Nanobody design against stage V sporulation protein G

A lysine on one of the target's helices stands out at this site, a positive charge set among glutamates and an aspartate. The target is stage V sporulation protein G from Rhodoblastus acidophilus, and the site spans that helix and a neighbouring stretch of strand. The binder is a nanobody (VHH) of 122 residues. All structures and outcomes here come from computational prediction rather than measurement, and real binding may differ.

Target sequence: MSQESQGATATLTVVSVEKVQKGRLIGLAVVEVEIDGIPTLMQGFKIMRLPYGGLSCELPCFRHPDGRWLPAVVLTEELTKAIADEVLTIFAAA

Starting nanobody: QVQLVESGGGLVQPGGSLRLSCAASGFTSSLDVGGWYRQAPGKQRELVARFRSYGSNRYADSVKGRFTISGDNAKNTVYLQMNSLKPEDTAVYYCNALLPDPGSGNRVIEYWGQGTQVTVSS

The two are predicted to dock like this:
Amino acid sequence: MSQESQGATATLTVVSVEKVQKGRLIGLAVVEVEIDGIPTLMQGFKIMRLPYGGLSCELPCFRHPDGRWLPAVVLTEELTKAIADEVLTIFAAA
Amino acid sequence: QVQLVESGGGLVQPGGSLRLSCAASGFTSSLDVGGWYRQAPGKQRELVARFRSYGSNRYADSVKGRFTISGDNAKNTVYLQMNSLKPEDTAVYYCNALLPDPGSGNRVIEYWGQGTQVTVSS
Repeated sequence: MSQESQGATATLTVVSVEKVQKGRLIGLAVVEVEIDGIPTLMQGFKIMRLPYGGLSCELPCFRHPDGRWLPAVVLTEELTKAIADEVLTIFAAA
Repeated sequence: QVQLVESGGGLVQPGGSLRLSCAASGFTSSLDVGGWYRQAPGKQRELVARFRSYGSNRYADSVKGRFTISGDNAKNTVYLQMNSLKPEDTAVYYCNALLPDPGSGNRVIEYWGQGTQVTVSS
């Protein structure tokens, strides 16, 4: 499935959504973003159940040697929201 | 604190029309992505329509051609125009929106409204 953005042409494909159960982590997603014909496959999107019952979608993170969790990717707010929309929509339908 | 408030529900005869509104407040980013879901008694909540300010809207097959979702980003409001209503459209309609976590640039949170009842009966 593709999405068009203002300016550059971007295509968004949710490659997979895996249901898991480890605390509040309830899903993992792999997303491909193609910008002007150049694909990037991103893994490690986390779907979390929030304490009040809602969901969240988190971008991939990595662990710094000093113990912090840091973003593995930094995306625009618009692209981040578009990815989250698609991931959570597919997760809720499965 | 983010709040989503639905309005515009009610009782309508088959073939009639209603317009639902979802007013969002308590955030500083743009309301670019949101939608409407519905839940009839004894059934699972289902997608009705998704609004995306930067792309194409989406609709469930059962409402295509009858419902139109739109947004007014200046008013932080999402609308659902429902035409040619049928008894099977009877449900509680919920809006939702995806908004960034204020404390984290790498997390998007899904927020829900409380729901508004739509009843279509002769």

Numbering runs sequentially along each chain, without an antibody numbering scheme. The lysine is the target's Lys81, which the binder's Ser30 and Asp32 meet from CDR1. In CDR2, Arg50 forms a salt bridge with the target's Asp85. CDR3 lies along the strand, where the binder's Asn106, Val108 and Glu110 make backbone hydrogen bonds with the target's Leu59, Cys57 and Leu55, respectively. Each round mutates the running best, initially this starting design, and is compared with it.

Round 1 is E110Q, in CDR3. The thing to know about it is that it greatly weakens the predicted interaction with the target. The binder's Glu110 rests against the target's Leu55 and pairs with its backbone, whereas the glutamine variant has no reliable bound structure. Glutamine keeps the shape and can make the same backbone bond, so the lost negative charge may matter, although the contacts show no partner for it.

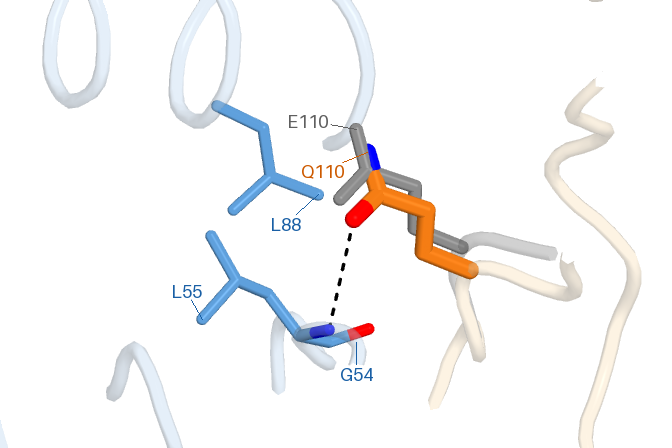
E110Q beside the target's Gly54, Leu55 and Leu88, with the old side chain in gray, the new one in orange and target residues in blue. Throughout, dashed lines are the polar contacts of just the one model drawn; the text counts only contacts that most of the models share.

Round 2 is V108L, also in CDR3. Against the target, this variant is predicted to perform far worse than the running best. The binder's Val108 ties the two parts of the site together: its backbone pairs with Cys57 on the target's strand while it packs against Thr80, Lys81 and Ala84 on the helix. With leucine, the binder cannot be placed with confidence. Leucine branches one carbon farther from the backbone, which may suit both the space and the extended conformation poorly.

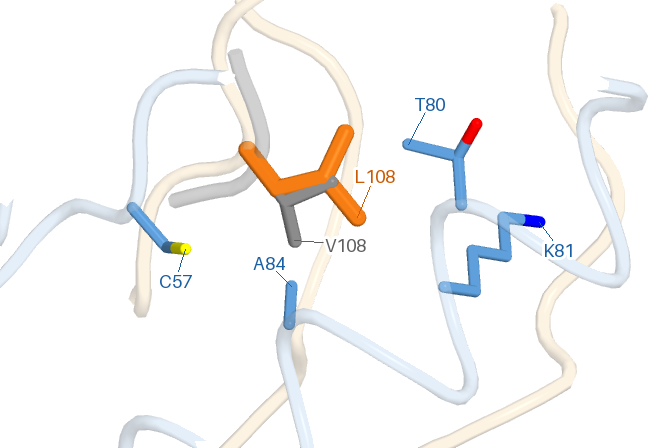
V108L with the target's Cys57, Thr80, Lys81 and Ala84.

Round 3 is S29H, in CDR1. As a variant of the running best, it is expected to be a much weaker binder. The binder's Ser29 only grazes the target's Glu77, yet histidine leaves the docking uncertain. So light a contact hardly explains the loss, though a ring may be too bulky where this loop approaches the helix.

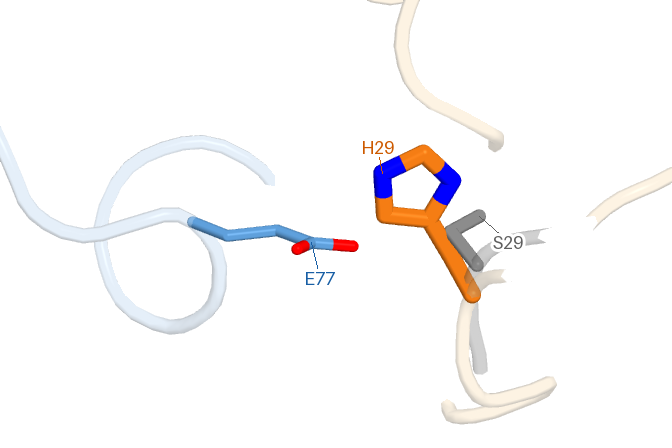
S29H next to the target's Glu77.

Round 4 is R107N, in CDR3, and it sharply weakens the modelled interaction. The binder's Arg107 lies against the target's Ser56 and Glu58 and forms a salt bridge with the latter. The asparagine variant yields no trustworthy complex. Being short and neutral, asparagine probably gives up both the reach across the strand and the attraction to the glutamate.

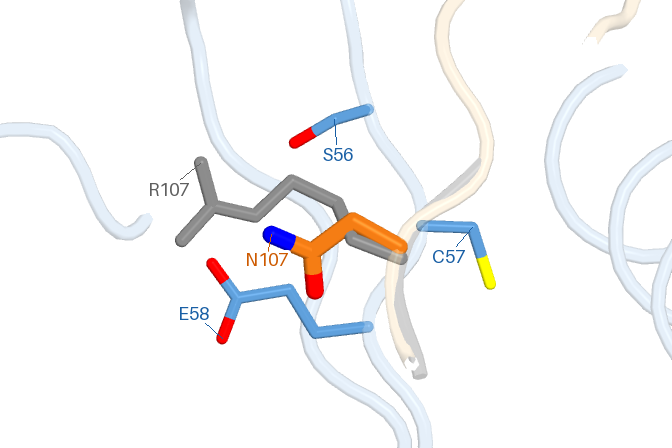
R107N with the target's Ser56, Cys57 and Glu58.

Round 5 is V108I. This variant is predicted to perform better against the target than the running best. The binder's Ile108 keeps valine's backbone bond to the target's Cys57 and its packing on Thr80, Lys81 and Ala84, while the neighbouring Arg107 stops packing on the target's Glu58. With no new partner, the likely gain is a fuller fit in the same space. Isoleucine, unlike leucine, adds a carbon while keeping valine's branch at the beta carbon, a shape that favors strands. V108I is carried forward.

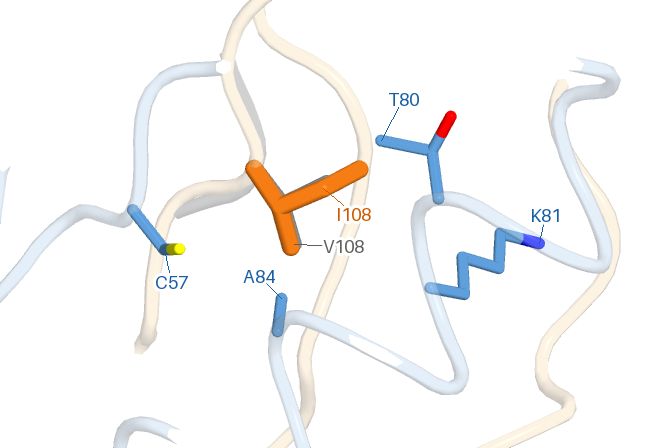
V108I with the target's Cys57, Thr80, Lys81 and Ala84.

Round 6 tries E110Q again, now alongside Ile108. The result is expected to be a far weaker binder than the running best. Glu110 still pairs with and packs on the target's Leu55, and with glutamine the model again finds no dependable arrangement. The same result on two backgrounds supports a preference for glutamate, without revealing its cause.

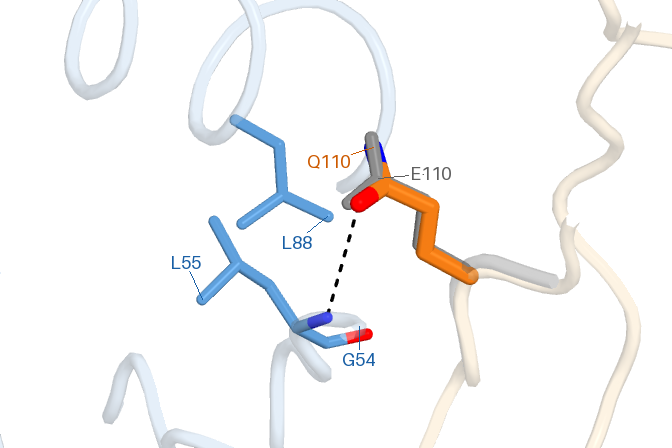
E110Q with the target's Gly54, Leu55 and Leu88.

Round 7 is V33L, in CDR1, and it weakens the predicted interaction with the target. The binder's Val33 packs on the target's Asp85, and leucine reaches Lys81 as well. However, the binder's Ser29, which in the running best hydrogen-bonds to Lys81, loses that bond. Leucine may gain its extra contact by disturbing the polar arrangement around the lysine.

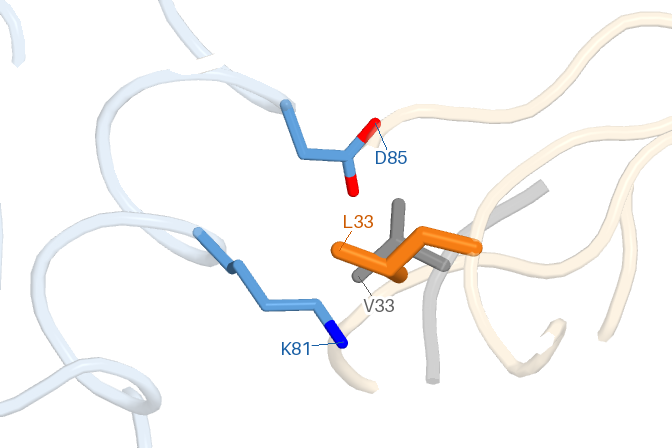
V33L with the target's Lys81 and Asp85.

Round 8 is D32W, also in CDR1. In the prediction, this variant performs far worse than the running best. The binder's Asp32 forms a salt bridge with the target's Lys81, and with tryptophan no convincing binding mode emerges. Aromatic rings can lie against lysines, but here a large ring appears to be no substitute for a compact negative charge.

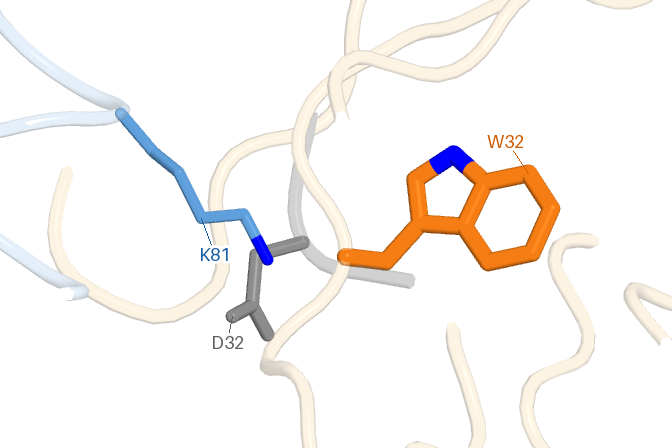
D32W beside the target's Lys81.

Round 9 is L98M, in CDR3, which is computed to be a much weaker binder than the running best. The binder's Leu98 packs against Ala84 and Asp85 on the target's helix, while the methionine variant has no well-defined position on the target. Both side chains are hydrophobic, so the difference is probably shape, with a flexible, unbranched chain filling this spot less well.

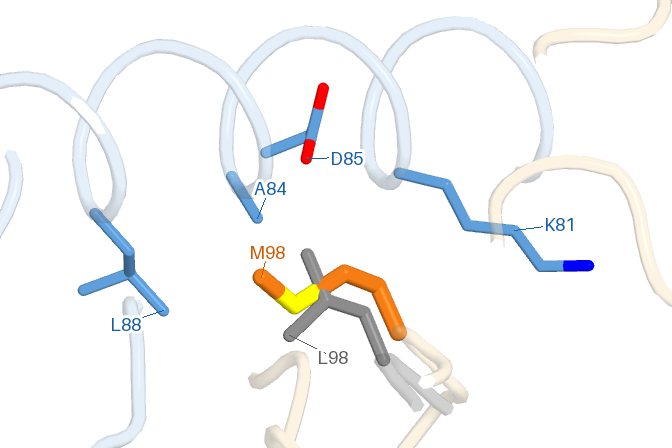
L98M with the target's Lys81, Ala84, Asp85 and Leu88.

Round 10 is R50N+N106V, in CDR2 and CDR3. Together they weaken the modelled interaction. The binder's Asn50 scarcely reaches the target's Asp85, where arginine made a salt bridge. Val106 keeps asparagine's backbone bond and packing with the target's Leu59 and adds Cys61 and Pro71, and the binder's Arg107 packs on Glu58 again. The lost salt bridge plausibly outweighs the added packing, but neither mutation is tested alone.

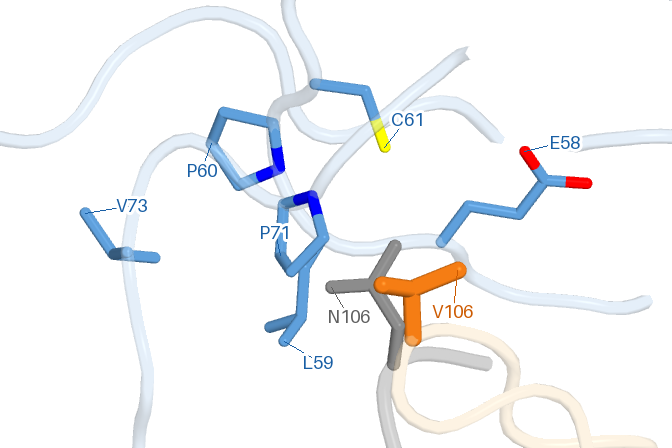
N106V with the target's Glu58, Leu59, Pro60, Cys61, Pro71 and Val73.

Round 11 is D32M. Against the target, this variant is expected to do far worse than the running best. The salt bridge from the binder's Asp32 to the target's Lys81 is removed, and the predicted complex becomes unreliable. Methionine is slimmer and more adaptable than tryptophan, which suggests that ring bulk is not the whole problem in round 8.

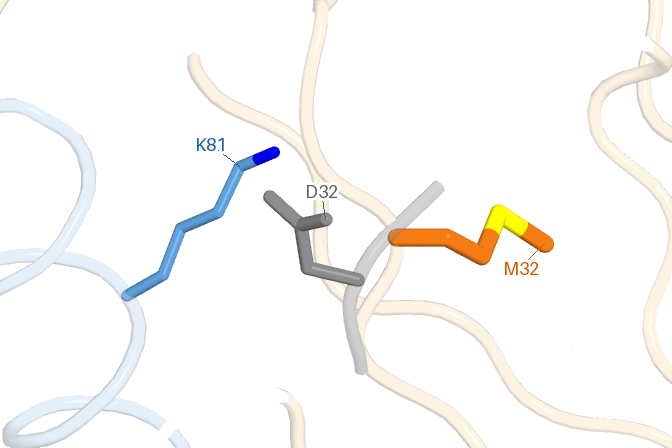
D32M beside the target's Lys81.

Round 12 is D32F, predicted to be a far weaker binder than the running best. Phenylalanine cannot replace the binder's salt bridge to the target's Lys81, and the model does not settle on a bound structure. The shared result for tryptophan, methionine and phenylalanine points to the missing charge, although all of them are also larger and more hydrophobic than aspartate.

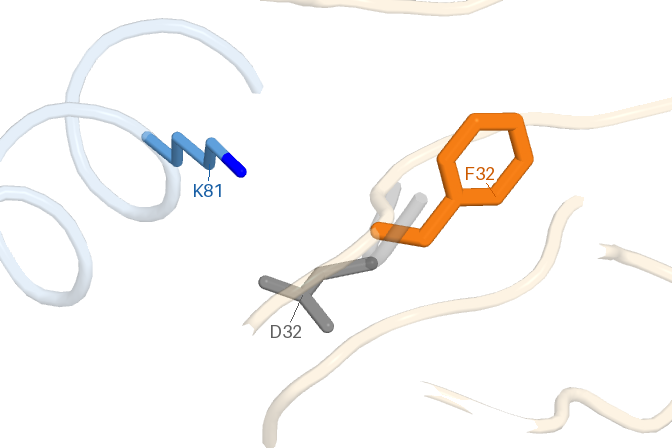
D32F beside the target's Lys81.

Round 13 is S30D+R50H, in CDR1 and CDR2, a pair that weakens the predicted interaction. The binder's Asp30 keeps serine's backbone hydrogen bond to the target's Lys81 but gains no salt bridge. His50 packs on and hydrogen-bonds to the target's Asp85 in place of arginine's salt bridge, and the binder's Arg107 regains its packing on Glu58. Histidine is mostly neutral, so this result and round 10 both fit a need for positive charge at position 50. The new aspartate could also contribute, since it approaches an acidic helix.

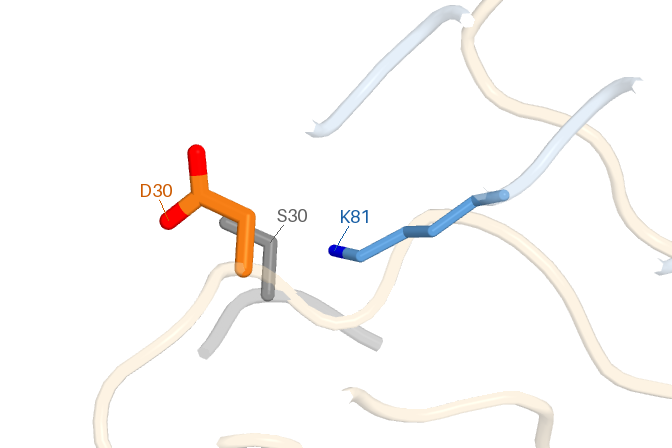
S30D beside the target's Lys81.

Round 14 is S29D. This variant is modelled to perform worse than the running best. The binder's Ser29 hydrogen-bonds to the target's Glu77 and Lys81, whereas aspartate holds no lasting contact, and Ser30 loses its backbone bond to Lys81. New packing of the binder's Tyr54 on Glu78 and Arg107 on Glu58 does not compensate. Repulsion from Glu77 may push the loop away. Together with S29H, this suggests that the position suits a small, neutral hydrogen-bonding residue.

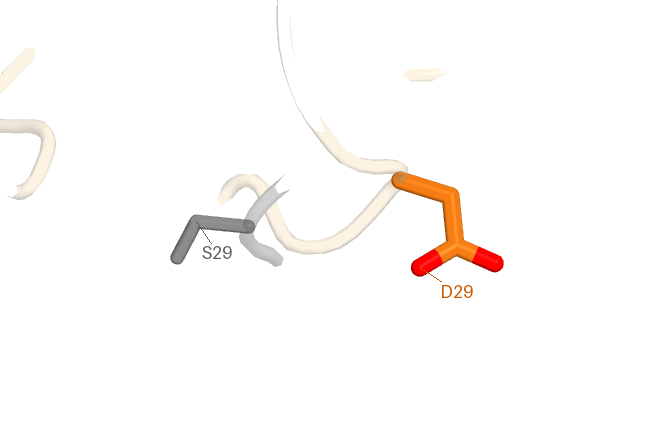
S29D, with the old binder laid onto the new pose and no target residue near enough to be drawn.

Round 15 is P100I, in CDR3. As a variant of the running best, it is expected to bind much more weakly. The binder's Pro100 packs on the target's Glu77, and with isoleucine the binder's placement is left in doubt. Proline restricts the backbone, so it may be holding CDR3 in the shape needed to meet both helix and strand.

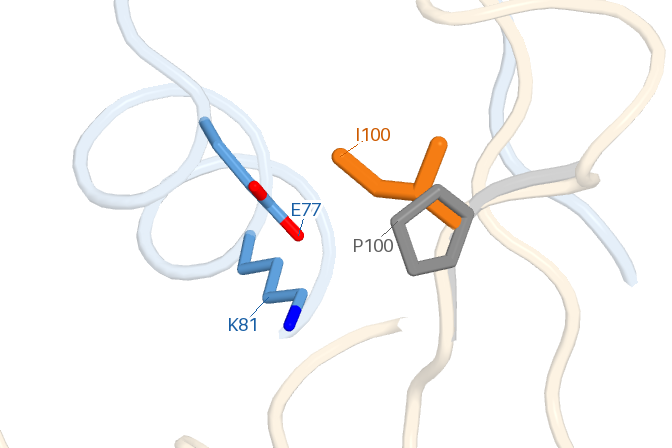
P100I with the target's Glu77 and Lys81.

Round 16 is V33Y, and it strengthens the predicted interaction with the target. Where the binder's valine touches only Asp85, tyrosine covers the target's Lys81, Ala82 and Asp85. The binder's Tyr54 gives up its contact with Ala82, while Asn106 gains packing on the target's Pro71 and Arg107 on Glu58. Given the V33L result, size alone is unlikely to be the reason. A flat ring with a polar tip probably lies better along this charged helix, and no loss of the Ser29 bond appears. V33Y is carried forward.

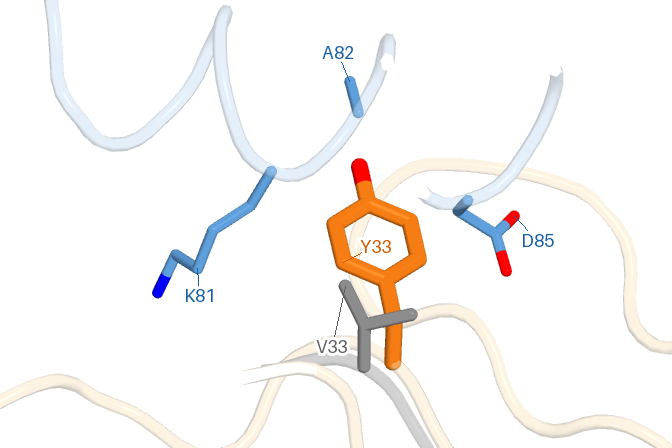
V33Y with the target's Lys81, Ala82 and Asp85.

Round 17 is R50K. Against the target, this variant is predicted to perform on par with the running best. The binder's Lys50 keeps the salt bridge to the target's Asp85 and adds a hydrogen bond to Thr89, while Leu98 loses its packing on the target's Ala84. Either long, positive side chain seems able to serve here. The running best keeps arginine for this round.

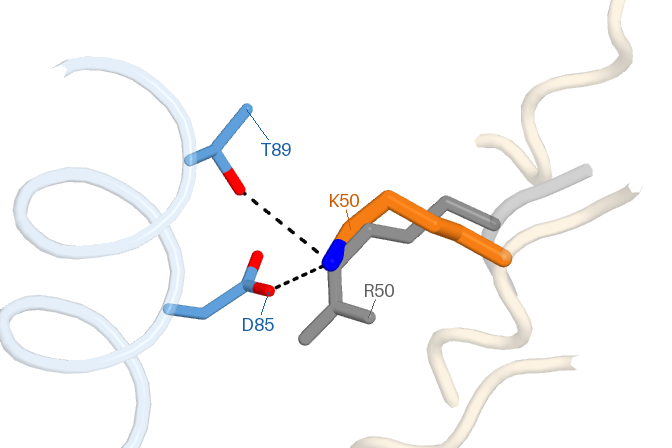
R50K with the target's Asp85 and Thr89.

Round 18 is R50K+S53R, both in CDR2. This variant is expected to be a stronger binder than the running best. The binder's Lys50 again bridges to the target's Asp85, and neither serine nor arginine at position 53 makes a persistent contact with the target. Because R50K alone makes little difference, the gain seems to require S53R, by itself or together with the lysine. Its contacts do not explain why, though extra positive charge may help at a distance from the acidic helix. Both mutations are kept.

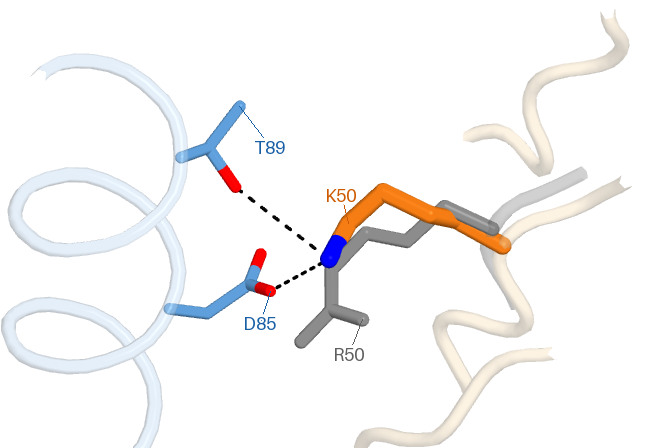
R50K with the target's Asp85 and Thr89.

The best design overall is V33Y+R50K+S53R+V108I. It is predicted to bind far better than the starting nanobody, with moderate confidence in the modelled interface. In that model the binder's Arg52 joins Lys50 in bridging to the target's Asp85, and Arg107 packs on Ser56 and Glu58 without its original salt bridge.

Final nanobody: QVQLVESGGGLVQPGGSLRLSCAASGFTSSLDYGGWYRQAPGKQRELVAKFRRYGSNRYADSVKGRFTISGDNAKNTVYLQMNSLKPEDTAVYYCNALLPDPGSGNRIIEYWGQGTQVTVSS

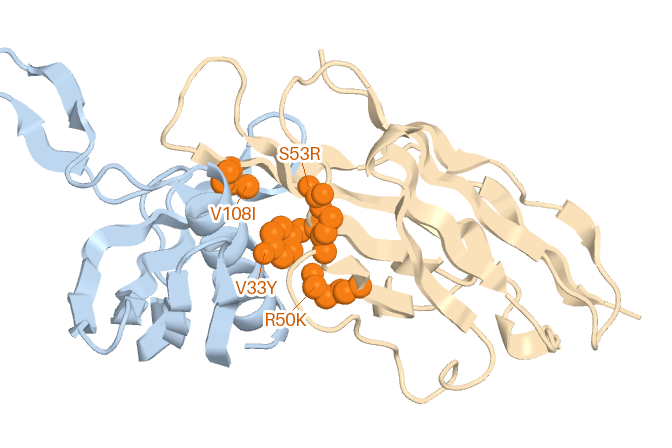
The whole final complex, with the target in pale blue, the binder in pale orange and the side chains that differ from the start as orange spheres.

The predictions favor a binder that matches the charges on the target's helix. Around Lys81, that means a small serine at binder position 29, an aspartate at 32 and a tyrosine lying along the helix at 33. Facing Asp85, it means arginine or lysine at 50, with the lysine doing best alongside arginine at 53. Along the target's strand, the predictions favor a CDR3 that pairs backbone to backbone through positions 106, 108 and 110, with a beta-branched residue at 108, preferably isoleucine, and with Leu98, Pro100, Arg107 and Glu110 retained.

The predictions disfavor hydrophobic replacements for the binder's Asp32, bulk or negative charge at 29, leucine at 33 and, less certainly, loss of the positive charge at 50. They also argue against assuming that a conservative mutation in CDR3 is safe, since L98M, V108L and E110Q each carry a large predicted cost.